# Binding along a strand and a helix of a DUF4440 protein

An arginine on a target strand is the landmark of this site, offering a binder both backbone hydrogen bonds and a long, charged side chain. Nearby lie hydrophobic residues and a helix bearing glutamates. The target is a DUF4440 domain-containing protein from Strongyloidea, possibly one domain of it, and the binder is a 68-residue minibinder. All structures and effects here come from a structural model: plausible predictions, but unchecked by experiment.

Target: MSSSEDAKSILKPILDEYSKALDDGDCDKAAEFYHPDSVLITTGRRCVYGRDEIKKELMEFDEIMGKTTTELSEEHYRMTGDYVIFSADFETTTENVGVIRGAFTQIWKKFGEKYLIIHDMF

Starting binder: LELYIDLNDLTPEDEDALDEIIENLSEEKIEAILRFFRMMFGDSSGNPKVRRAYEKLKRRLERLRREQ

A model of the two together, with the target as the first chain:
Amino acid sequence: MSSSEDAKSILKPILDEYSKALDDGDCDKAAEFYHPDSVLITTGRRCVYGRDEIKKELMEFDEIMGKTTTELSEEHYRMTGDYVIFSADFETTTENVGVIRGAFTQIWKKFGEKYLIIHDMF
Amino acid sequence: LELYIDLNDLTPEDEDALDEIIENLSEEKIEAILRFFRMMFGDSSGNPKVRRAYEKLKRRLERLRREQ
Repeated sequence: MSSSEDAKSILKPILDEYSKALDDGDCDKAAEFYHPDSVLITTGRRCVYGRDEIKKELMEFDEIMGKTTTELSEEHYRMTGDYVIFSADFETTTENVGVIRGAFTQIWKKFGEKYLIIHDMF
Repeated sequence: LELYIDLNDLTPEDEDALDEIIENLSEEKIEAILRFFRMMFGDSSGNPKVRRAYEKLKRRLERLRREQ
């Protein structure tokens, strides 16, 4: 049974790269962390299927919010087989829309030697 | 004062503080915030505090445009 510490040591460096890409507005790079068949679910309202459509969603968020800085708290990592489940609270300070707070859950799956997001919900 | 938008429906309860924040926002920032609300909540927000904030922002934007 994998510990939360093992899951974190695997995923945290990857999450840091992904988070920096989002904060920098580098949506090309951020989208590469999503599997081609992944889904993004927002507030129970939108379900966006696939890397290309998710990239468009990320671009719209970036355009609306402007430059961002994101801090995470209450981070929880759980690993089973090739899957790592990550949840956290976030606080994103934005250039254009104030401070956004929420919580999210991501499911990452190992494909060969790299992990990709298959499910992202916030 | 800073506007906080909590996606878990935890918003400031102080209506006077919210009014003060909105009063000091530029037209461009109000437009961005309204676009953000539509993207995240659409027409289906069940939280009355979110709906009220959205309505206040819309009314403020209308006033600023009329003053042009």

The binder's first strand pairs with target V99 and R101, while its second helix lies against target E57 through M65. Mutated positions always belong to the binder. Each mutant is compared with the baseline, the best design so far.

## The strand and its neighboring loop

What follows from Y to V at position 4 and P to V at position 12? Binder Y4 rests on target V99 and R101; P12 has no lasting contact.

Result: Predicted affinity increases, and this mutant becomes the baseline. V4 keeps the R101 contact, and binder N8 now meets target G102 and hydrogen-bonds to the A103 backbone. Valine favors strands, so either mutation may steady the pairing.

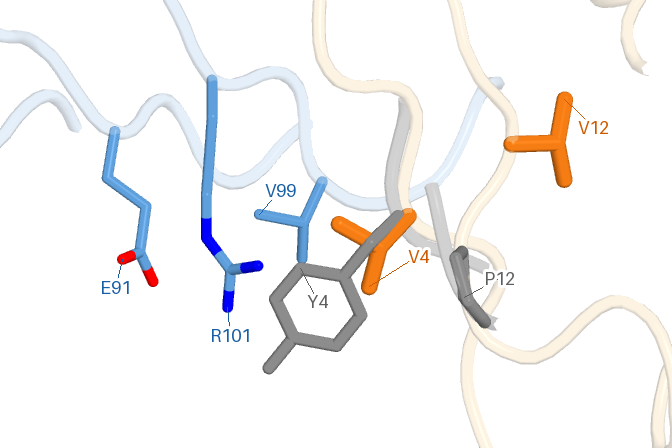
Y to V at 4 and P to V at 12, with target E91, V99 and R101; old side chains are gray, new ones orange and target residues blue. These views use one predicted model apiece and draw its polar contacts as dashes; the text follows the consensus of the predictions, so the two can differ.

How do I to W at position 5, D to W at position 6 and A to M at position 32 fare? Binder I5 pairs with target V99 and R101 and leans on I100. D6 grazes R101, and A32 grazes target I64, N96 and V97.

Result: The mutant comes out far behind in the prediction. W5 adds a bond to the target's V97 backbone and W6 lies against R101, but binder F36 loses target I64. The added bulk may disturb the helix's seating.

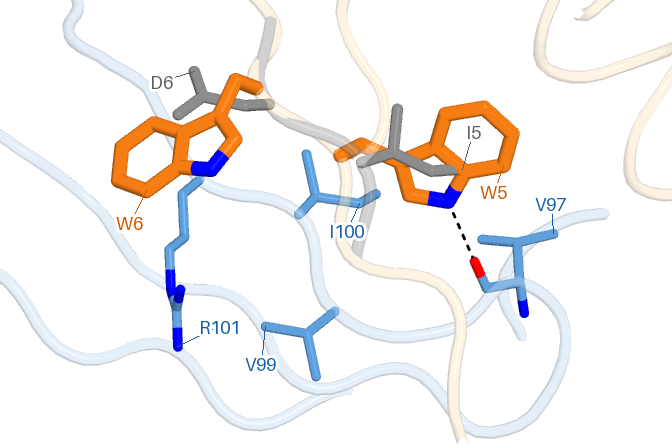
I to W at 5 and D to W at 6, with target V97, V99, I100 and R101.

What about L to I at position 7 with S to T at position 26? Binder L7 contacts target I100 and shares a backbone bond with R101; S26 has no steady partner.

Result: It is much inferior by the score. I7 only brushes target V97, V99 and I100, and the backbone bonds from binder positions 3 and 7 vanish. Frayed pairing probably matters, though which mutation causes it is unclear.

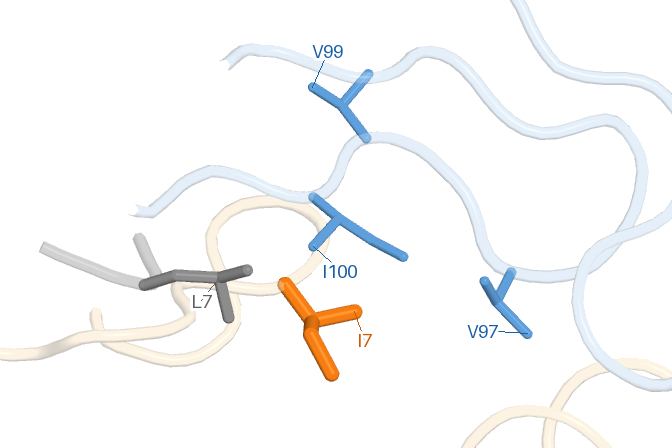
L to I at 7, the old binder overlaid on the new pose, with target V97, V99 and I100.

## The second helix and the strand beside it

What happens with M to F at both positions 39 and 40? Binder M39 lies against target E57, E60 and F61, and M40 against F61 and F122.

Result: Predicted affinity decreases sharply. F39 also reaches target R45, R46 and I64, but the pose shifts, breaking backbone bonds from binder L3 and I5. Rigid rings may fit here less readily than flexible methionines.

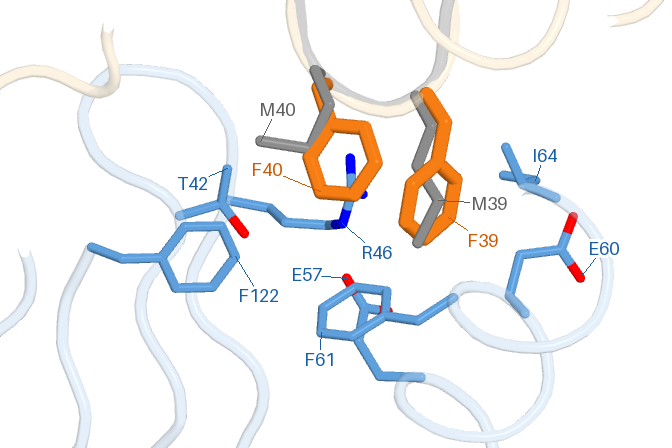
M to F at 39 and 40, with target R46, E57, E60, F61 and F122.

How does E to Y at position 2 with K to L at position 29 compare? Binder E2 touches target G98 and V99, while K29 skims E95 and N96.

Result: By the score, it is far inferior. Y2 retains only V99, and L29 settles against N96. These small contact changes do not explain so large a drop.

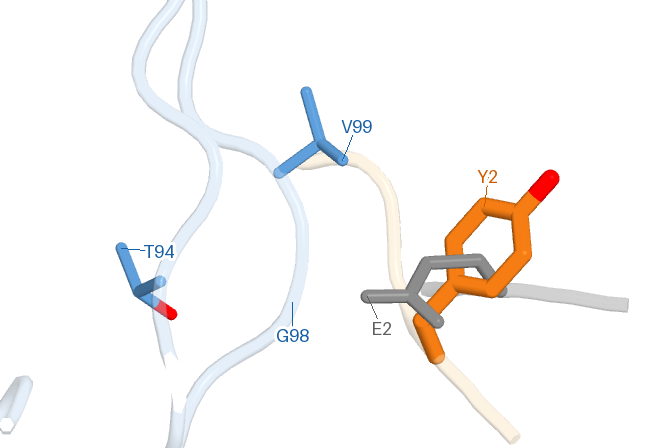
E to Y at 2, with target T94, G98 and V99.

What comes of I to A at position 5, F to L at position 41 and G to V at position 42? Binder I5 covers target I100 within the strand pairing; F41 and G42 just reach target R45.

Result: The mutant falls far behind in the prediction, with no reliable binding arrangement. Alanine offers less hydrophobic surface, and valine may strain the loop where glycine sat; either could contribute.

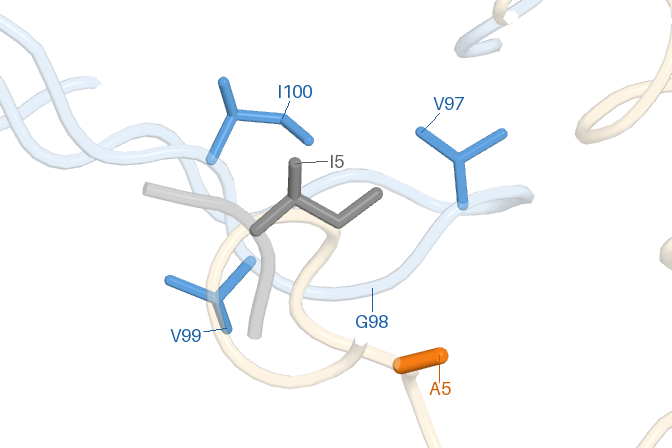
I to A at 5, overlaid on the earlier pose, with target V97 through I100.

And I to Y at position 5, D to W at position 6 and M to Y at position 39? Binder I5 sits on target I100, D6 grazes R101, and M39 meets E57, E60 and F61.

Result: Predicted affinity decreases steeply, and the model cannot place the binder with confidence. Three large aromatics may crowd the strand and helix together.

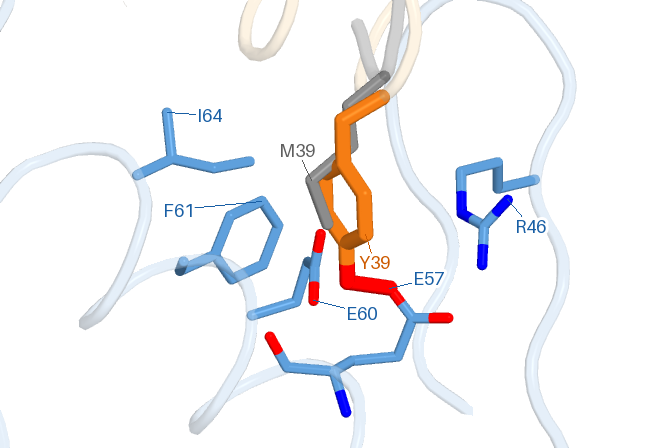
M to Y at 39, with target R46, E57, E60, F61 and I64.

What is the effect of V to S at position 4 with I to L at position 33? Binder V4 rests on target R101, and I33 on V97.

Result: This mutant is greatly inferior by the score, and its placement is uncertain. Serine favors strands less than valine and offers little to the arginine's hydrocarbon stem, although the leucine could share responsibility.

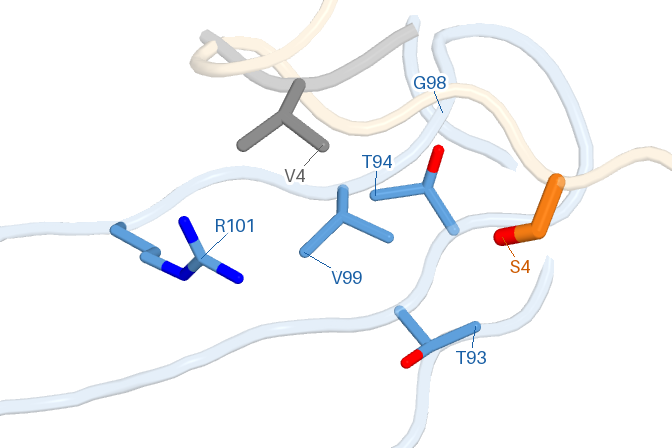
V to S at 4, overlaid on the earlier pose, with target G98, V99 and R101.

## Around target R101, V97 and the glutamates

Where do L to F at position 7, E to S at position 13 and F to L at position 41 lead? Binder L7 contacts target I100 and the R101 backbone, E13 forms a salt bridge with R101, and F41 skims R45.

Result: Predicted affinity is about unchanged, and the baseline stays. F7 preserves leucine's contacts, while S13 gives up the salt bridge. That bridge seems dispensable, unless another mutation compensates.

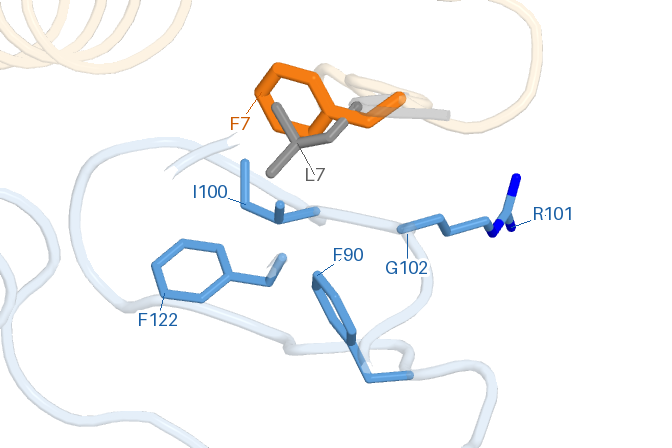
L to F at 7, with target F90, I100, R101 and F122.

How do I to Y at position 33 and R to Y at position 35 perform? Binder I33 touches target V97; R35 lies on E60 and I64 and forms salt bridges with E60 and E63.

Result: They come out far behind in the prediction. Y33 adds a hydrogen bond to the target's G98 backbone, and Y35 makes one to E60. Neutral tyrosine probably cannot replace a positive charge between two glutamates.

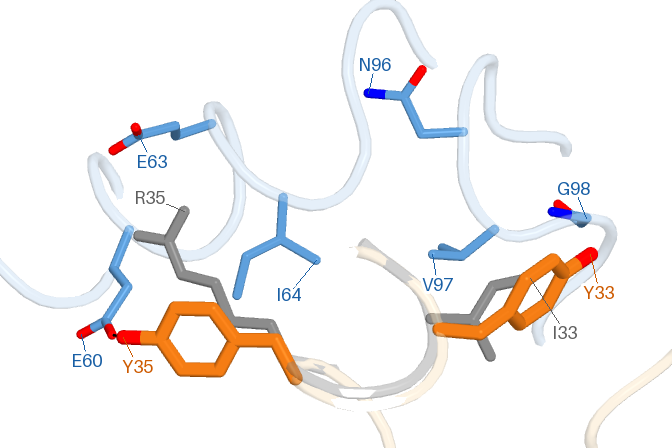
R to Y at 35 and I to Y at 33, with target E60, E63, I64, V97 and G98.

What does E to S at position 13 do alongside K to Y at position 29? Binder E13 pairs with the charge of target R101, and K29 brushes E95 and N96.

Result: A large decrease in predicted affinity follows. The salt bridge goes, while Y29 contacts target N96 and V97 and bonds to the G98 backbone. Since S13 was tolerated earlier, suspicion falls on position 29, where lysine may better suit the polar target loop.

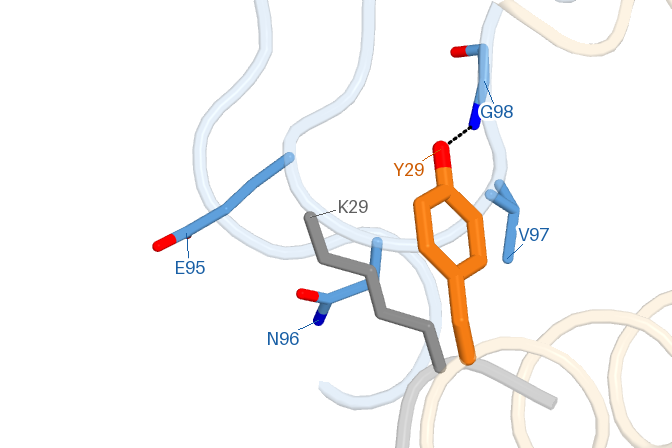
K to Y at 29, with target E95 through G98.

What about V to L at position 4 and M to F at position 39? Binder V4 contacts target R101, and M39 contacts E57, E60 and F61.

Result: The mutant is inferior by the score. L4 adds target V99 and F39 adds I64, while binder E13 loses its salt bridge. Leucine's weaker strand preference or the ring's rigidity may outweigh the extra contact.

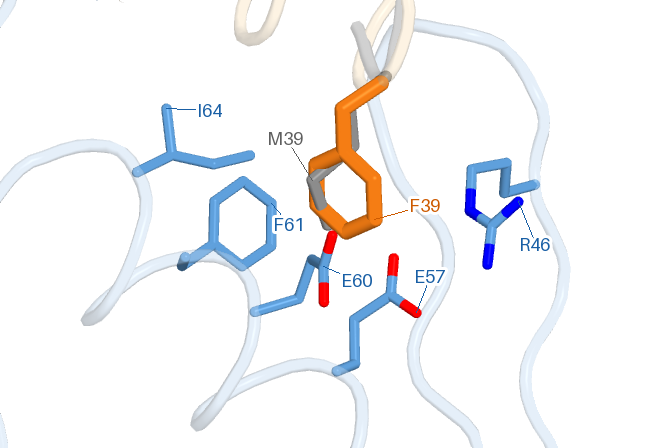
M to F at 39, with target R46, E57, E60, F61 and I64.

How do E to N at position 13, I to T at position 33 and V to I at position 50 turn out? Binder E13 makes the salt bridge to target R101, I33 touches V97, and V50 has no steady target partner.

Result: This mutant comes out ahead in the prediction and becomes the baseline. N13 and I50 make no lasting contact, T33 only grazes target N96 and V97, and binder F36 gains target F61. A smaller residue at 33 may let the helix settle, but no mutation can be credited alone.

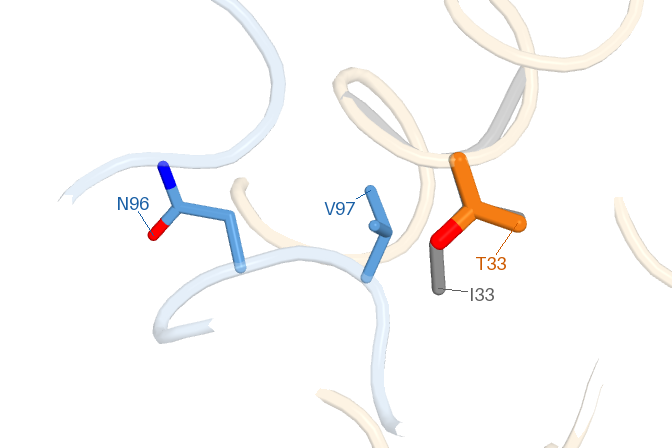
I to T at 33, with target N96 and V97.

## The periphery and the hydrophobic patch

What follows from I to V at position 22 and S to P at position 45? Neither binder residue, in the first helix and a loop respectively, steadily touches the target.

Result: The two designs are about level by the score, so the baseline stands. The new residues also make no lasting contact, which probably explains the tie.

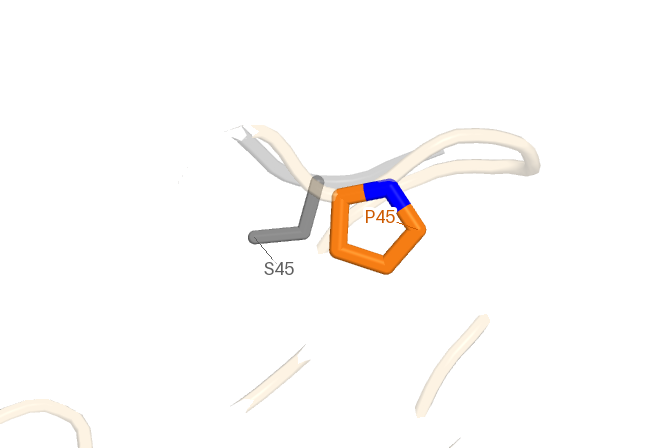
S to P at 45, with no target residue near enough to draw.

How does L to I at position 7 fare with I to L at position 30? Binder L7 rests on target I100 and bonds to the R101 backbone; I30 has no steady target contact.

Result: Predicted affinity increases, and both mutations enter the baseline. I7 keeps the backbone bond and now nestles against target F90 and F122, while L30 stays off the interface. The aromatic contacts may help, but the same isoleucine appeared in a much poorer mutant, so its effect seems to depend on context.

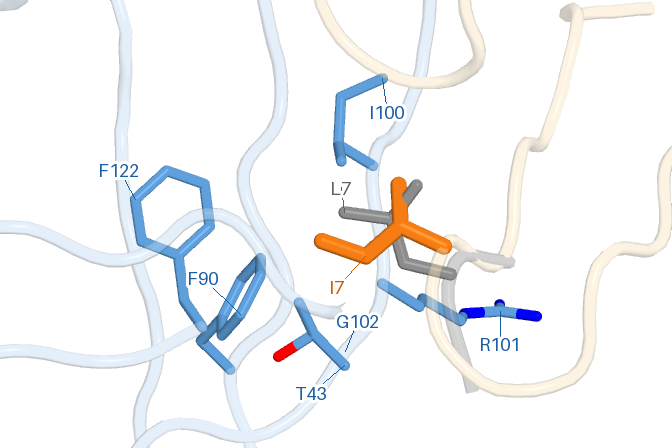
L to I at 7, with target F90, I100, R101 and F122.

What happens with D to W at position 6 and R to Y at position 35? Binder D6 now lies against target R101, and R35 bridges E60 and E63 while touching I64.

Result: The mutant lands far behind in the prediction, in a different pose. W6 meets target Y83, I107, I118 and H119, and Y35 meets R45. Removing two charges that complement the target may undermine the original placement.

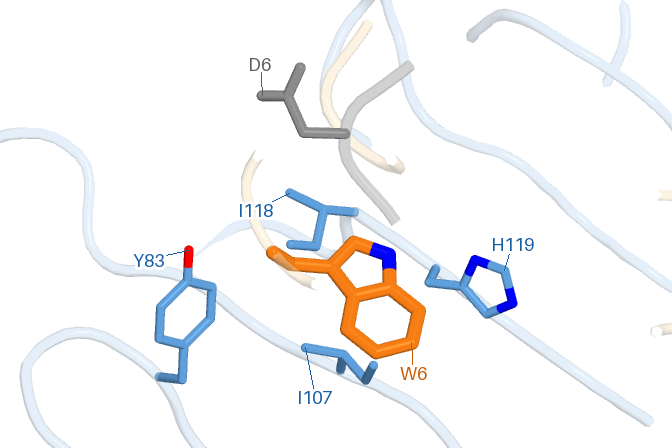
D to W at 6, the old binder overlaid on the new pose, with target Y83, I107, I118 and H119.

What comes of F to V at position 36 with R to S at position 38? Binder F36 spans target I64, M65, V97 and I100, whereas R38 skims R45.

Result: By the score, it is much inferior. V36 reaches only V97, S38 has no steady contact, and binder I5 loses target I100. Valine is probably too small to fill this hydrophobic hollow.

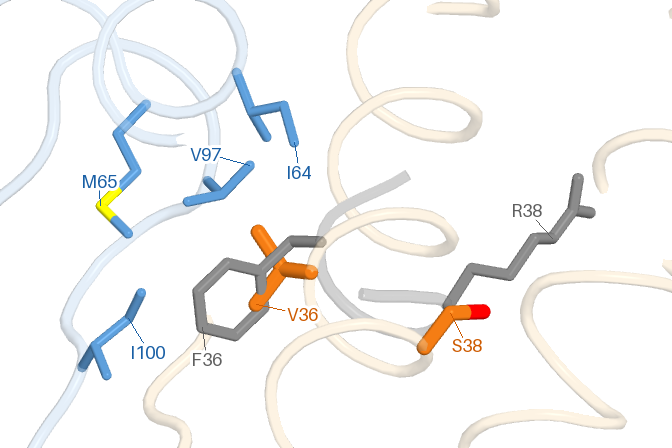
F to V at 36 and R to S at 38, with target I64, M65, V97 and I100.

## What the target wants

The best design is the baseline carrying V4, I7, V12, N13, L30, T33 and I50. It is far superior to the start by the score, with a confidently predicted interface.

Final binder: LELVIDINDLTVNDEDALDEIIENLSEEKLEATLRFFRMMFGDSSGNPKIRRAYEKLKRRLERLRREQ

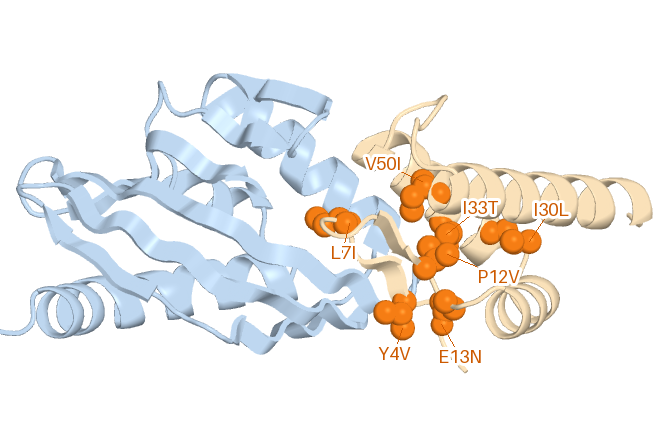
The final complex, target pale blue and binder pale orange, with side chains that differ from the start as orange spheres.

The predictions favor backbone bonds from binder positions 3, 5, 7 and 8 to target V99, R101 and A103. They favor strand-forming valine at 4 and isoleucine at 5, aspartate at 6 beside target R101, and a hydrophobic residue at 7 facing F90 and F122.

On the binder's helix, they favor arginine at 35 for target E60 and E63, phenylalanine at 36 for the hollow around I64 and I100, and flexible methionines at 39 and 40 against F61. Lysine at 29 and the modest threonine at 33 appear to suit the target loop around N96, while a salt bridge from position 13 seems optional.

Because mutations always come in groups, the warnings are inferences: avoid aromatics at binder positions 5, 6, 35 and 39, small residues at 4, 5 and 36, and extra contacts bought at the cost of strand pairing.